# Designing a minibinder for the aromatic face of a cold shock protein

Exposed aromatic rings ringed by charged side chains pose a chemical problem: a binder has to cover a greasy patch while accommodating polar neighbours that are already comfortable in water. The target here, probable cold shock protein A from Mycobacteriales, presents such a surface on its strands and loops. All structures and binding effects described come from computational prediction, not from experiment.

Target sequence: MAQGTVKWFNAEKGFGFIAPDDGSSDVFVHYSEIQGSGFRTLEENQKVEFEIGEGAKGPQAQNVTAL

Starting minibinder, 94 residues: GVKTASATVTDKDGKTYTFTLEVDGDNVSVSVEPSESAIRRMFRNIAVYLVEEFGDDLESVREILDDMKDYAERKGDEIFYGIYLVLYKFFFLQ

This is the structural model for those sequences.
């Protein structure tokens, strides 16, 4: 599990990037990985907890939960 | 055929980055000069997502790029702005 802050997220198109707290490279996030019910979105500067997994386009955030 | 676009930006320290996007059929290739793997990865993720998910939907591409431009300008993020520029050239200035 890693923690980070949402860098940028386009809610209409459903993707963005998370900046990990440890200063490592920004991680791509797709809206389908956002946990919870209702509309799956993230806000700029939102604190999140997530896992880094391997996706088709390289490392991606998985199981993203708002903190 | 092969479509390509390139853009160059200068950060606040005066360092220049050149972004290149090349699309050949289903193959999306990106490069960043000087080479920075984290920047290239972010660039590639955005480029592939736009081409594969929105390639024929230029209205959506424009909306995404406008949002990226607004973000980059608000934050003073020259790298993200460079990625916006090369993608804009690729989709709209060919």
């Amino acid at each position: 599990m890693a923690q980070g802050t949402v860098k940028w997220f386009n809610a209409e198109k459903g993707f963005g990037f998370i900046a990990p707290d440890d200063g490592s490279s920004d991680v791509f996030v797709h809206y389908s990985e956002i946990q919870g019910s209702g509309f799956r979105t993230l806000e700029e500067n939102q604190k999140v907890e997530f896992e880094i997994g391997e996706g088709a386009k390289g490392p991606q955030a998985q199981n993203v939960t708002a903190l | 055929g092969v479509k390509t676009a390139s853009a160059t930006v200068t950060d606040k320290d005066g360092k220049t980055y050149t972004f290149t996007l090349e699309v050949d059929g289903d193959n999306v290739s990106v490069s960043v000069e000087p080479s920075e793997s984290a920047i290239r990865r972010m660039f590639r993720n955005i480029a592939v997502y736009l081409v594969e998910e929105f390639g024929d939907d230029l209205e959506s591409v424009r909306e995404i790029l406008d949002d990226m431009k607004d973000y980059a300008e608000r934050k003073g993020d020259e790298i993200f702005y460079g990625i916006y520029l090369v993608l804009y050239k690729f989709f709209f200035l060919q």

Each step mutates the baseline, meaning the best binder so far, and is judged against it. Mutations are carried forward only when they improve the prediction.

## The polar rim

Would K75Y be a step backward for this binder? Yes, predicted binding worsens. Binder Lys75, on helix 2, forms a salt bridge with target Glu44. Tyrosine rests against that glutamate and hydrogen-bonds to it and to target Asn45, but these neutral contacts apparently do not replace the charge pair.

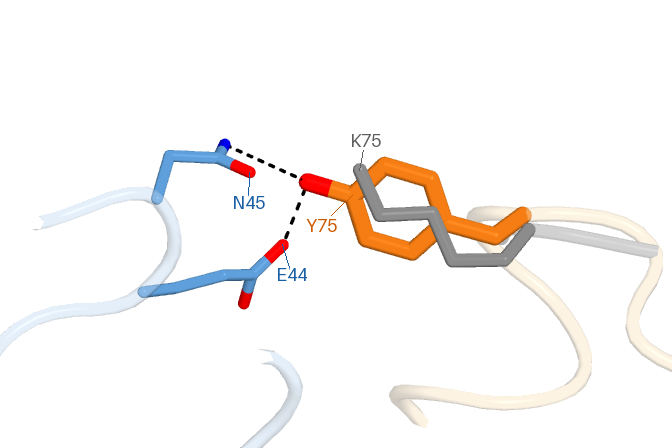
K75Y beside target Glu44 and Asn45, with the old side chain in gray, the new one in orange and target residues in blue. The close-ups each come from a single predicted structure, whose polar contacts are dashed; the description keeps to bonds found in a majority of the models.

Is the binder predicted to bind better with E52V/S60T/R74Y? No, far worse, and the model cannot place it reliably. In the baseline, binder Glu52 grazes target Lys57, Ser60 hydrogen-bonds to target Lys13, and Arg74 pairs with target Glu44. Removing two charges that complement the rim may be responsible, though no mutation is isolated.

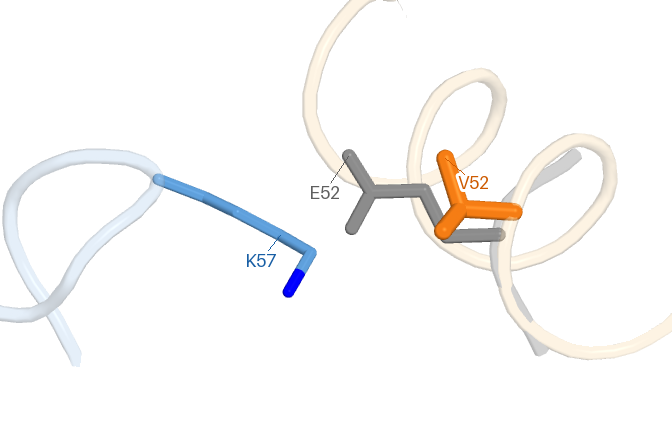
E52V near target Lys57, with the variant laid onto the earlier design's pose.

Up, down or flat: how does S37R/R41V/Y81L move predicted binding? Up, and this becomes the baseline. On helix 1, the new Arg37 just reaches target Ser25, while Val41 gives up arginine's contact with target Pro59. Binder position 81 has no steady contact before or after. Elsewhere, binder Asn45 gains a hydrogen bond to the target's Pro59 backbone, and binder Tyr49 meets target Lys57. The gain may therefore come from a better-seated helix.

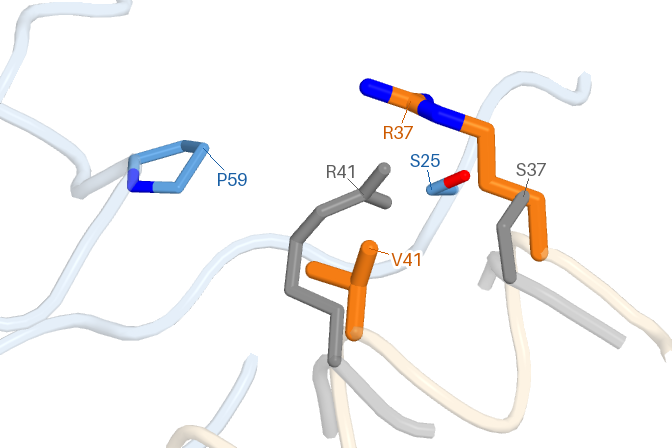
R41V and S37R with target Ser25 and Pro59.

Is V48A/D70S/E78M likely to strengthen binding? Yes, the prediction improves, and all three join the baseline. Binder Ala48 lies against target Lys57 as valine did, and binder positions 70 and 78 still make no lasting contact. Binder Val41 now reaches target Pro59. A smaller residue at 48 might let helix 1 settle closer, but the contacts do not establish the cause.

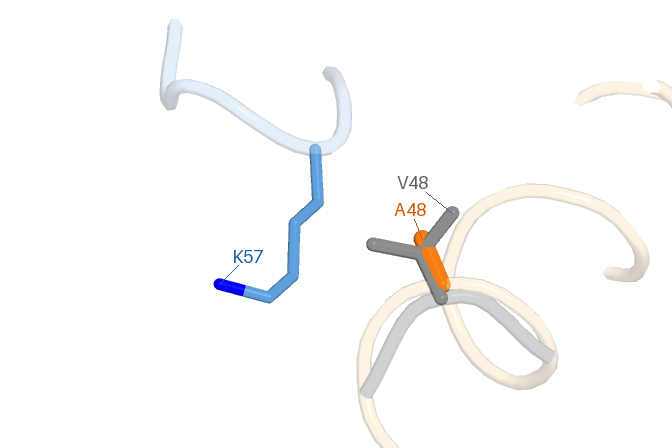
V48A beside target Lys57.

## Helix 1 and its neighbours

Would N45E/I46H/F54Q hurt the binder's modelled grip? Yes, severely, leaving no dependable pose. In the baseline, binder Asn45 touches target Phe28 and Lys57, Ile46 covers target Phe15 and Phe17, and Phe54 leans on target Lys13. The replacements put charged or polar groups against largely nonpolar surfaces, where shedding water is probably costly.

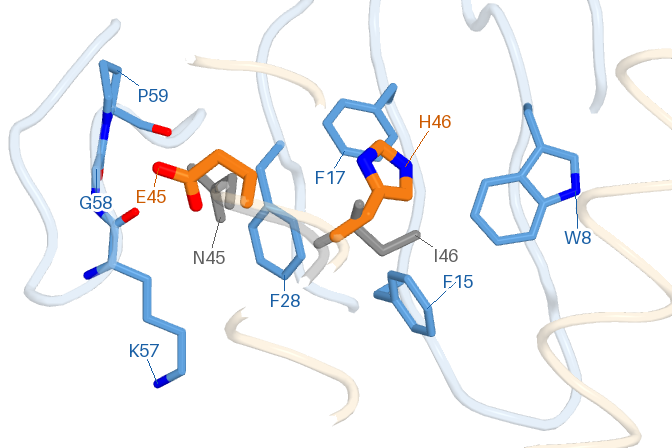
N45E and I46H laid onto the earlier design's pose, near target Phe15, Phe17, Phe28 and Lys57.

Does R44K/L50Y/S60N impair binding? Yes, predicted binding is badly impaired, and the complex becomes uncertain. Before the change, binder Arg44 hydrogen-bonds to the backbone of target Lys57, Leu50 brushes target Phe15, and Ser60 hydrogen-bonds to target Lys13. Larger residues at 50 and 60 could crowd the interface, but this step cannot separate the three.

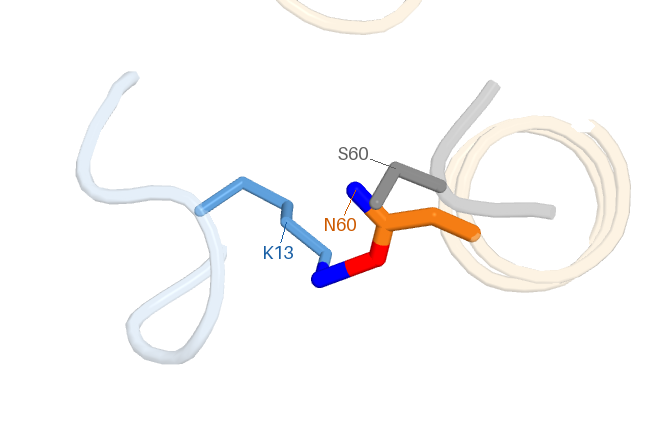
S60N beside target Lys13.

Would A38G/M42F/E52D set the binder back? Yes, predicted binding falls sharply. Binder Phe42 keeps methionine's contacts with target Phe17 and Asp26, and Asp52 keeps the salt bridge to target Lys57. However, binder Gly38 only skims target Ser25, where alanine packed, and binder Ile46 loses target Phe15. These modest changes hardly explain so large a drop, although glycine may loosen the helix and a rigid ring may displace it.

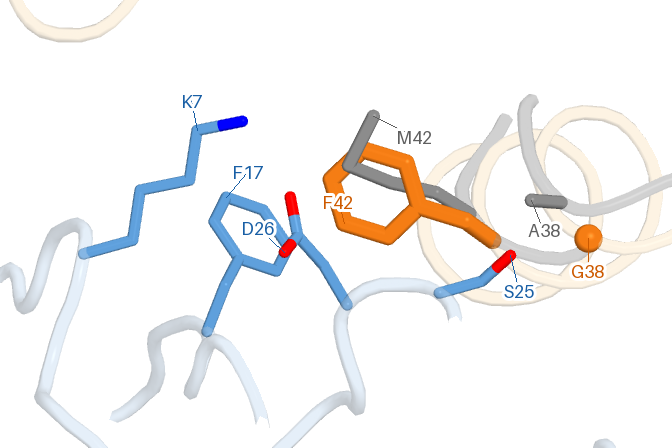
M42F and A38G with target Lys7, Phe17, Ser25 and Asp26.

Does the modelled binder hold the target better with N45Q/I64L/D77R? No, worse. Binder Gln45 adds a hydrogen bond to the backbone of target Lys57, Leu64 extends to target Trp8 and Asn10, and position 77 switches its salt bridge from target Lys7 to Asp26. Meanwhile, binder Ala38, Val41 and Met42 lose target Ser25, Pro59 and Asp26, respectively. The new contacts seem to come at the expense of the start of helix 1.

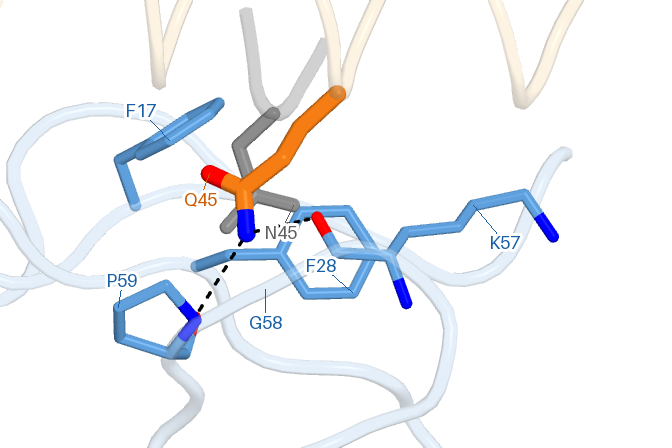
N45Q among target Phe17, Phe28, Lys57, Gly58 and Pro59.

Does R44K alone send predicted binding up, send it down or leave it flat? Flat, so the baseline keeps arginine. Lysine loses the hydrogen bond to the backbone of target Lys57 and retains only a glancing contact. That bond appears dispensable, which points to L50Y, S60N or the combination as the trouble in R44K/L50Y/S60N.

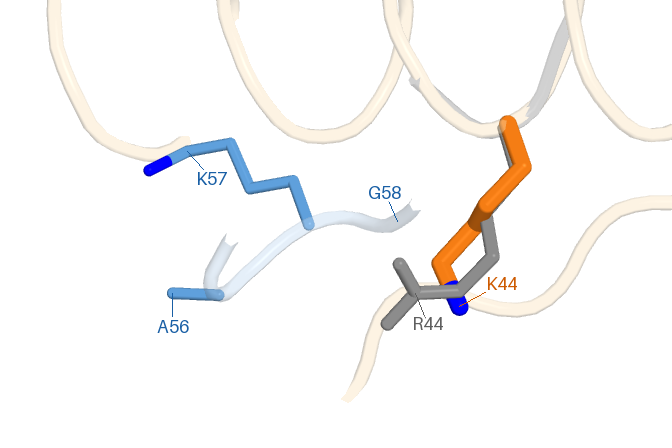
R44K near target Ala56, Lys57 and Gly58.

## Around target Lys7, Trp8 and Phe17

Is Y71Q likely to strengthen binding? No, it is predicted to weaken it greatly, and no trustworthy pose emerges. Binder Tyr71 lies against target Lys7, Trp8 and Glu44 and hydrogen-bonds to the backbone of that lysine. Glutamine can also form hydrogen bonds, but presumably lacks the broad ring and reach needed here.

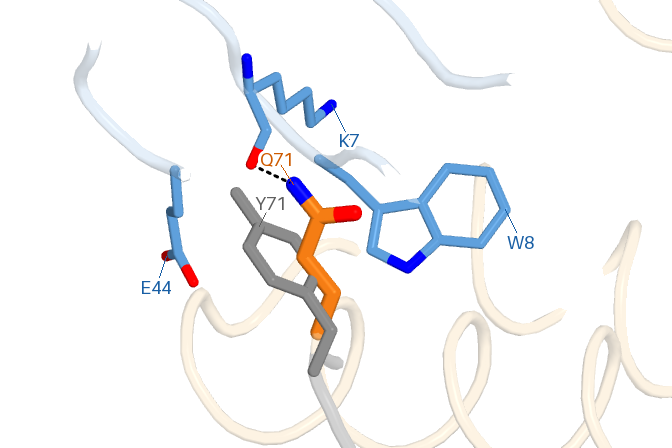
Y71Q with target Lys7, Trp8 and Glu44.

Would M42R/Y49S/K75R loosen the binder's grip? Yes, modelled binding is far weaker, with no settled placement. Baseline Met42 contacts target Phe17 and Asp26, while Tyr49 spans target Phe15, Phe28, His30 and Lys57. K75R preserves the charge facing target Glu44, so the likelier causes are the charge added at 42 and the ring removed at 49.

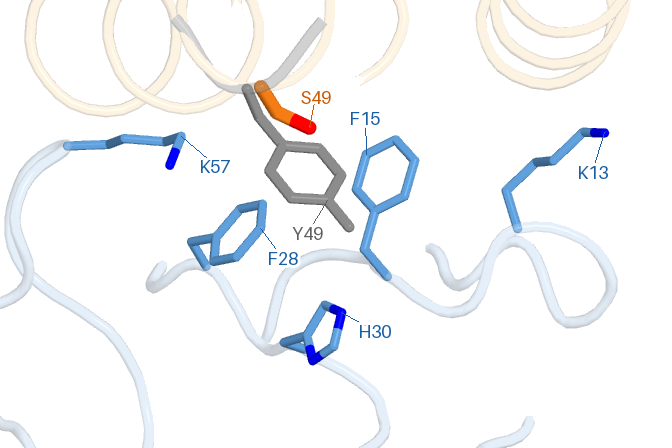
Y49S laid onto the earlier design's pose, near target Phe15, Phe28, His30 and Lys57.

Does M42L impair binding to the target? Yes, the predicted loss is large. Binder Leu42 still touches target Phe17 but no longer reaches Asp26. Binder Ala38, Ile46 and Phe80 also lose target Ser25, Phe15 and Lys7, respectively. Together with the phenylalanine and arginine variants, this suggests that the site needs methionine's slender, uncharged chain, and that hydrophobicity alone is not enough.

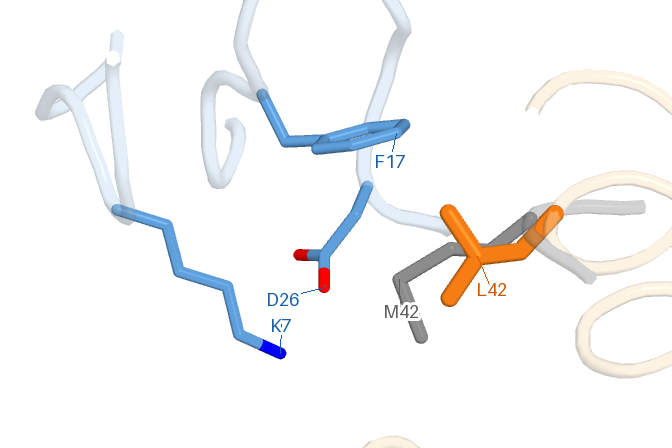
M42L with target Lys7, Phe17 and Asp26.

Would T16E/S60A/Y71F be a step backward? Yes, computed binding worsens. Binder position 16 makes no steady target contact. Binder Ala60 loses serine's hydrogen bond to target Lys13, and Phe71 keeps the ring's packing but loses the bond to the backbone of target Lys7. One or both missing hydroxyls probably account for the decline.

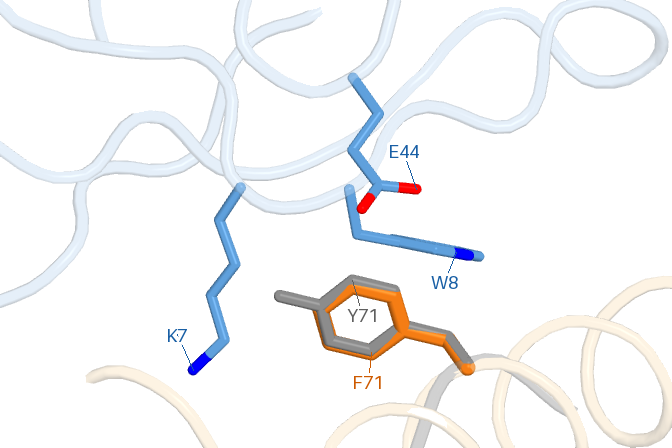
Y71F with target Lys7, Trp8 and Glu44.

Is binding expected to be better with D77Y? No, far worse. Binder Asp77, in a loop, forms a salt bridge with target Lys7, whereas tyrosine finds no stable partner. Binder Ala38, Val41 and Met42 lose the same contacts as in the variant containing D77R. The negative charge may help anchor this whole side of the interface.

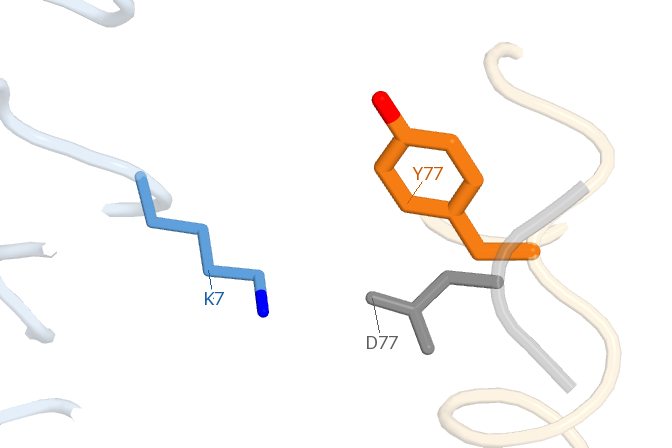
D77Y beside target Lys7.

## Around target Phe28 and Pro59

Up, down or flat: what does N45M do to predicted binding? Up, and Met45 enters the baseline. Binder Asn45 touches target Phe28 and Lys57 and hydrogen-bonds to the Pro59 backbone. Methionine gives up that bond but nestles against target Phe17, Phe28, Lys57, Gly58 and Pro59. A flexible nonpolar chain seems to fill this space well enough to outweigh both the lost bond and binder Val41's lost contact with target Pro59.

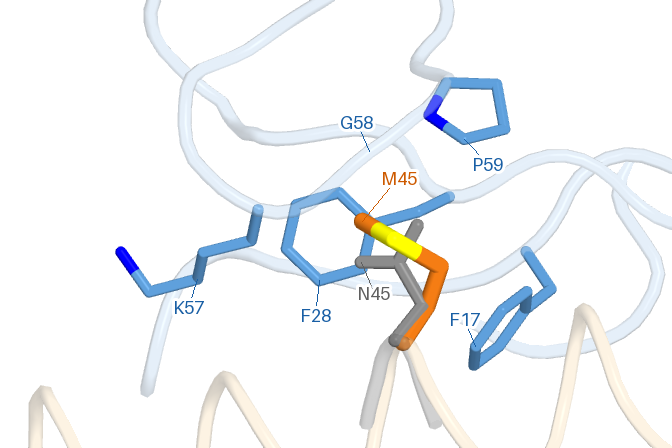
N45M among target Phe17, Phe28, Lys57, Gly58 and Pro59.

Is M45Y/D67E/Y71F likely to tighten binding? No, the prediction is much weaker. Binder Tyr45 gains a hydrogen bond to target Gln60 but leaves target Phe17. Binder Glu67 keeps aspartate's bond to target Asn10 and loses the one to Trp8, while Phe71 again cannot bond to the backbone of target Lys7. A poorer fit at 45 and the missing bonds from helix 2 may all contribute.

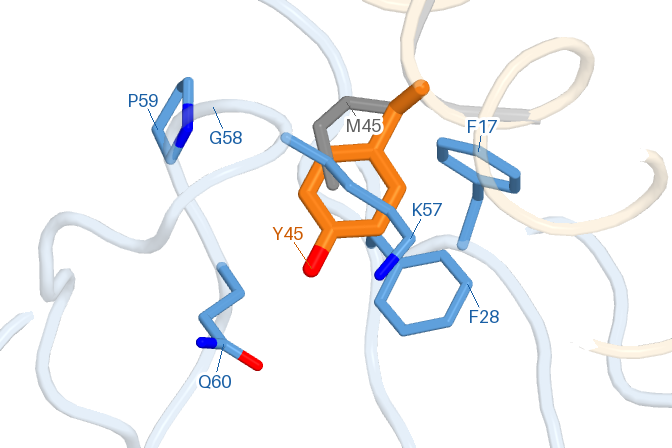
M45Y among target Phe17, Phe28, Lys57, Pro59 and Gln60.

## The phenylalanine patch and its flanking charges

Would A38V/I46V/Y49K hurt the binder's hold? Yes, it is predicted to weaken greatly. Binder Val38 keeps the contact with target Ser25, but the shorter Val46 loses target Phe15. Binder Lys49 still lies on target Phe15 and Phe28, without tyrosine's hydrogen bond to His30 or contact with Lys57. Binder Met45 also slips off target Gly58 and Pro59. Thinner coverage of the aromatic patch is a plausible cause.

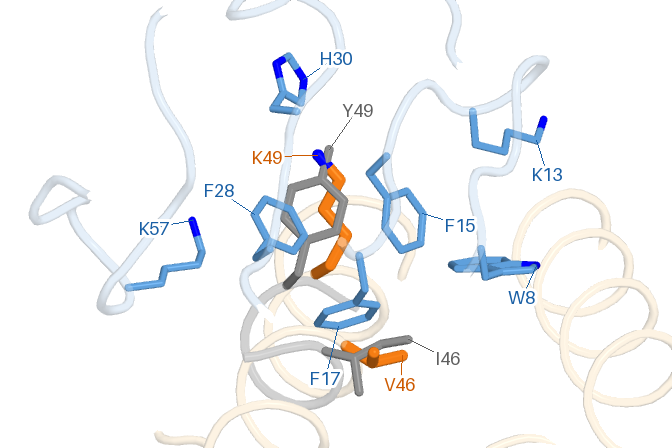
Y49K and I46V near target Phe15, Phe17, Phe28, His30 and Lys57.

Does A38V/R74Q/D77Y impair computed binding? Yes, heavily. Binder Val38 again touches target Ser25, but Gln74 loses the salt bridge to target Glu44, and Tyr77 merely rests on target Lys7 where aspartate paired with it. D77Y was already damaging alone in an earlier baseline, so it could explain much of this result.

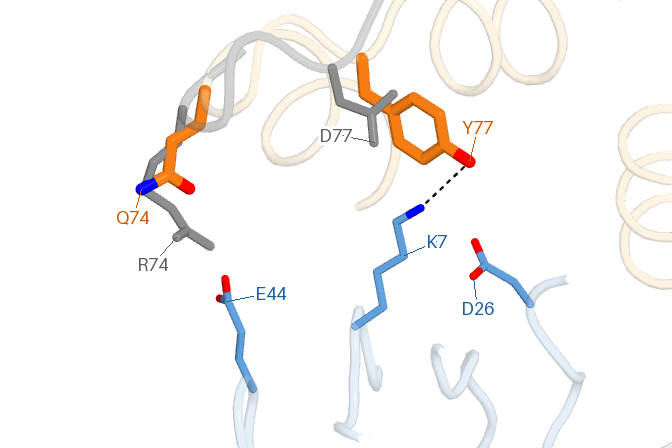
D77Y and R74Q with target Lys7, Asp26 and Glu44.

Would R44K/Y49G/E63M move the binder backward? Yes, predicted binding is far worse. Neither Lys44 nor Gly49 of the binder keeps a steady contact, and Met63 trades a salt bridge with target Lys13 for packing against target Glu12. Because R44K alone changed little, suspicion falls on the lost Tyr49 ring, perhaps together with the lost charge at 63.

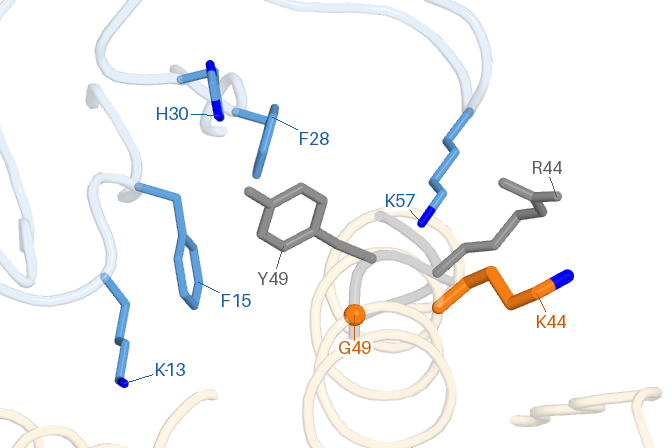
Y49G and R44K near target Phe15, Phe28, His30 and Lys57.

## The whole interface

The best design carries S37R/R41V/N45M/V48A/D70S/E78M/Y81L. It is predicted to bind far better than the starting binder, and its interface is modelled with confidence. Of its mutations, only N45M shows a benefit in isolation, since the others arrive in groups.

Final sequence: GVKTASATVTDKDGKTYTFTLEVDGDNVSVSVEPSERAIRVMFRMIAAYLVEEFGDDLESVREILDDMKSYAERKGDMIFLGIYLVLYKFFFLQ

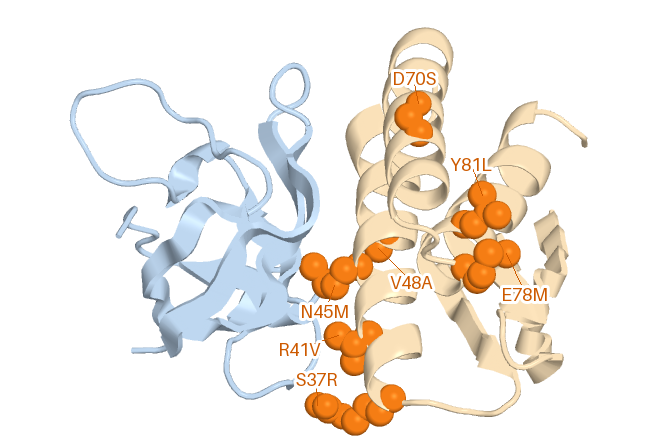
The final complex, with the target in pale blue, the binder in pale orange and side chains that differ from the start as orange spheres.

The predictions favor a closely fitted, mostly nonpolar helix 1 over target Phe15, Phe17 and Phe28. That means flexible methionines at binder positions 42 and 45, isoleucine at 46, and a tyrosine at 49 that also hydrogen-bonds to target His30. Around target Trp8, they favor binder Tyr71 for its ring and probably its hydroxyl, alongside the hydrogen bonds of Asp67. Binder Met68 and Phe80 pack there too, although no step varies them.

At the rim, the predictions favor complementary partners. The clearest cases are binder Asp77 facing target Lys7 and binder Lys75 facing target Glu44, with binder Arg74 beside it. With less direct support, binder Ser60 and Glu63 meet target Lys13, and binder Glu52 and Glu53 meet target Lys57.

The changes to avoid, by these predictions, are swapping rim charges for tyrosine, adding charge over the phenylalanine patch, removing the rings at binder positions 49 and 71, and putting a branched or bulky residue at 42.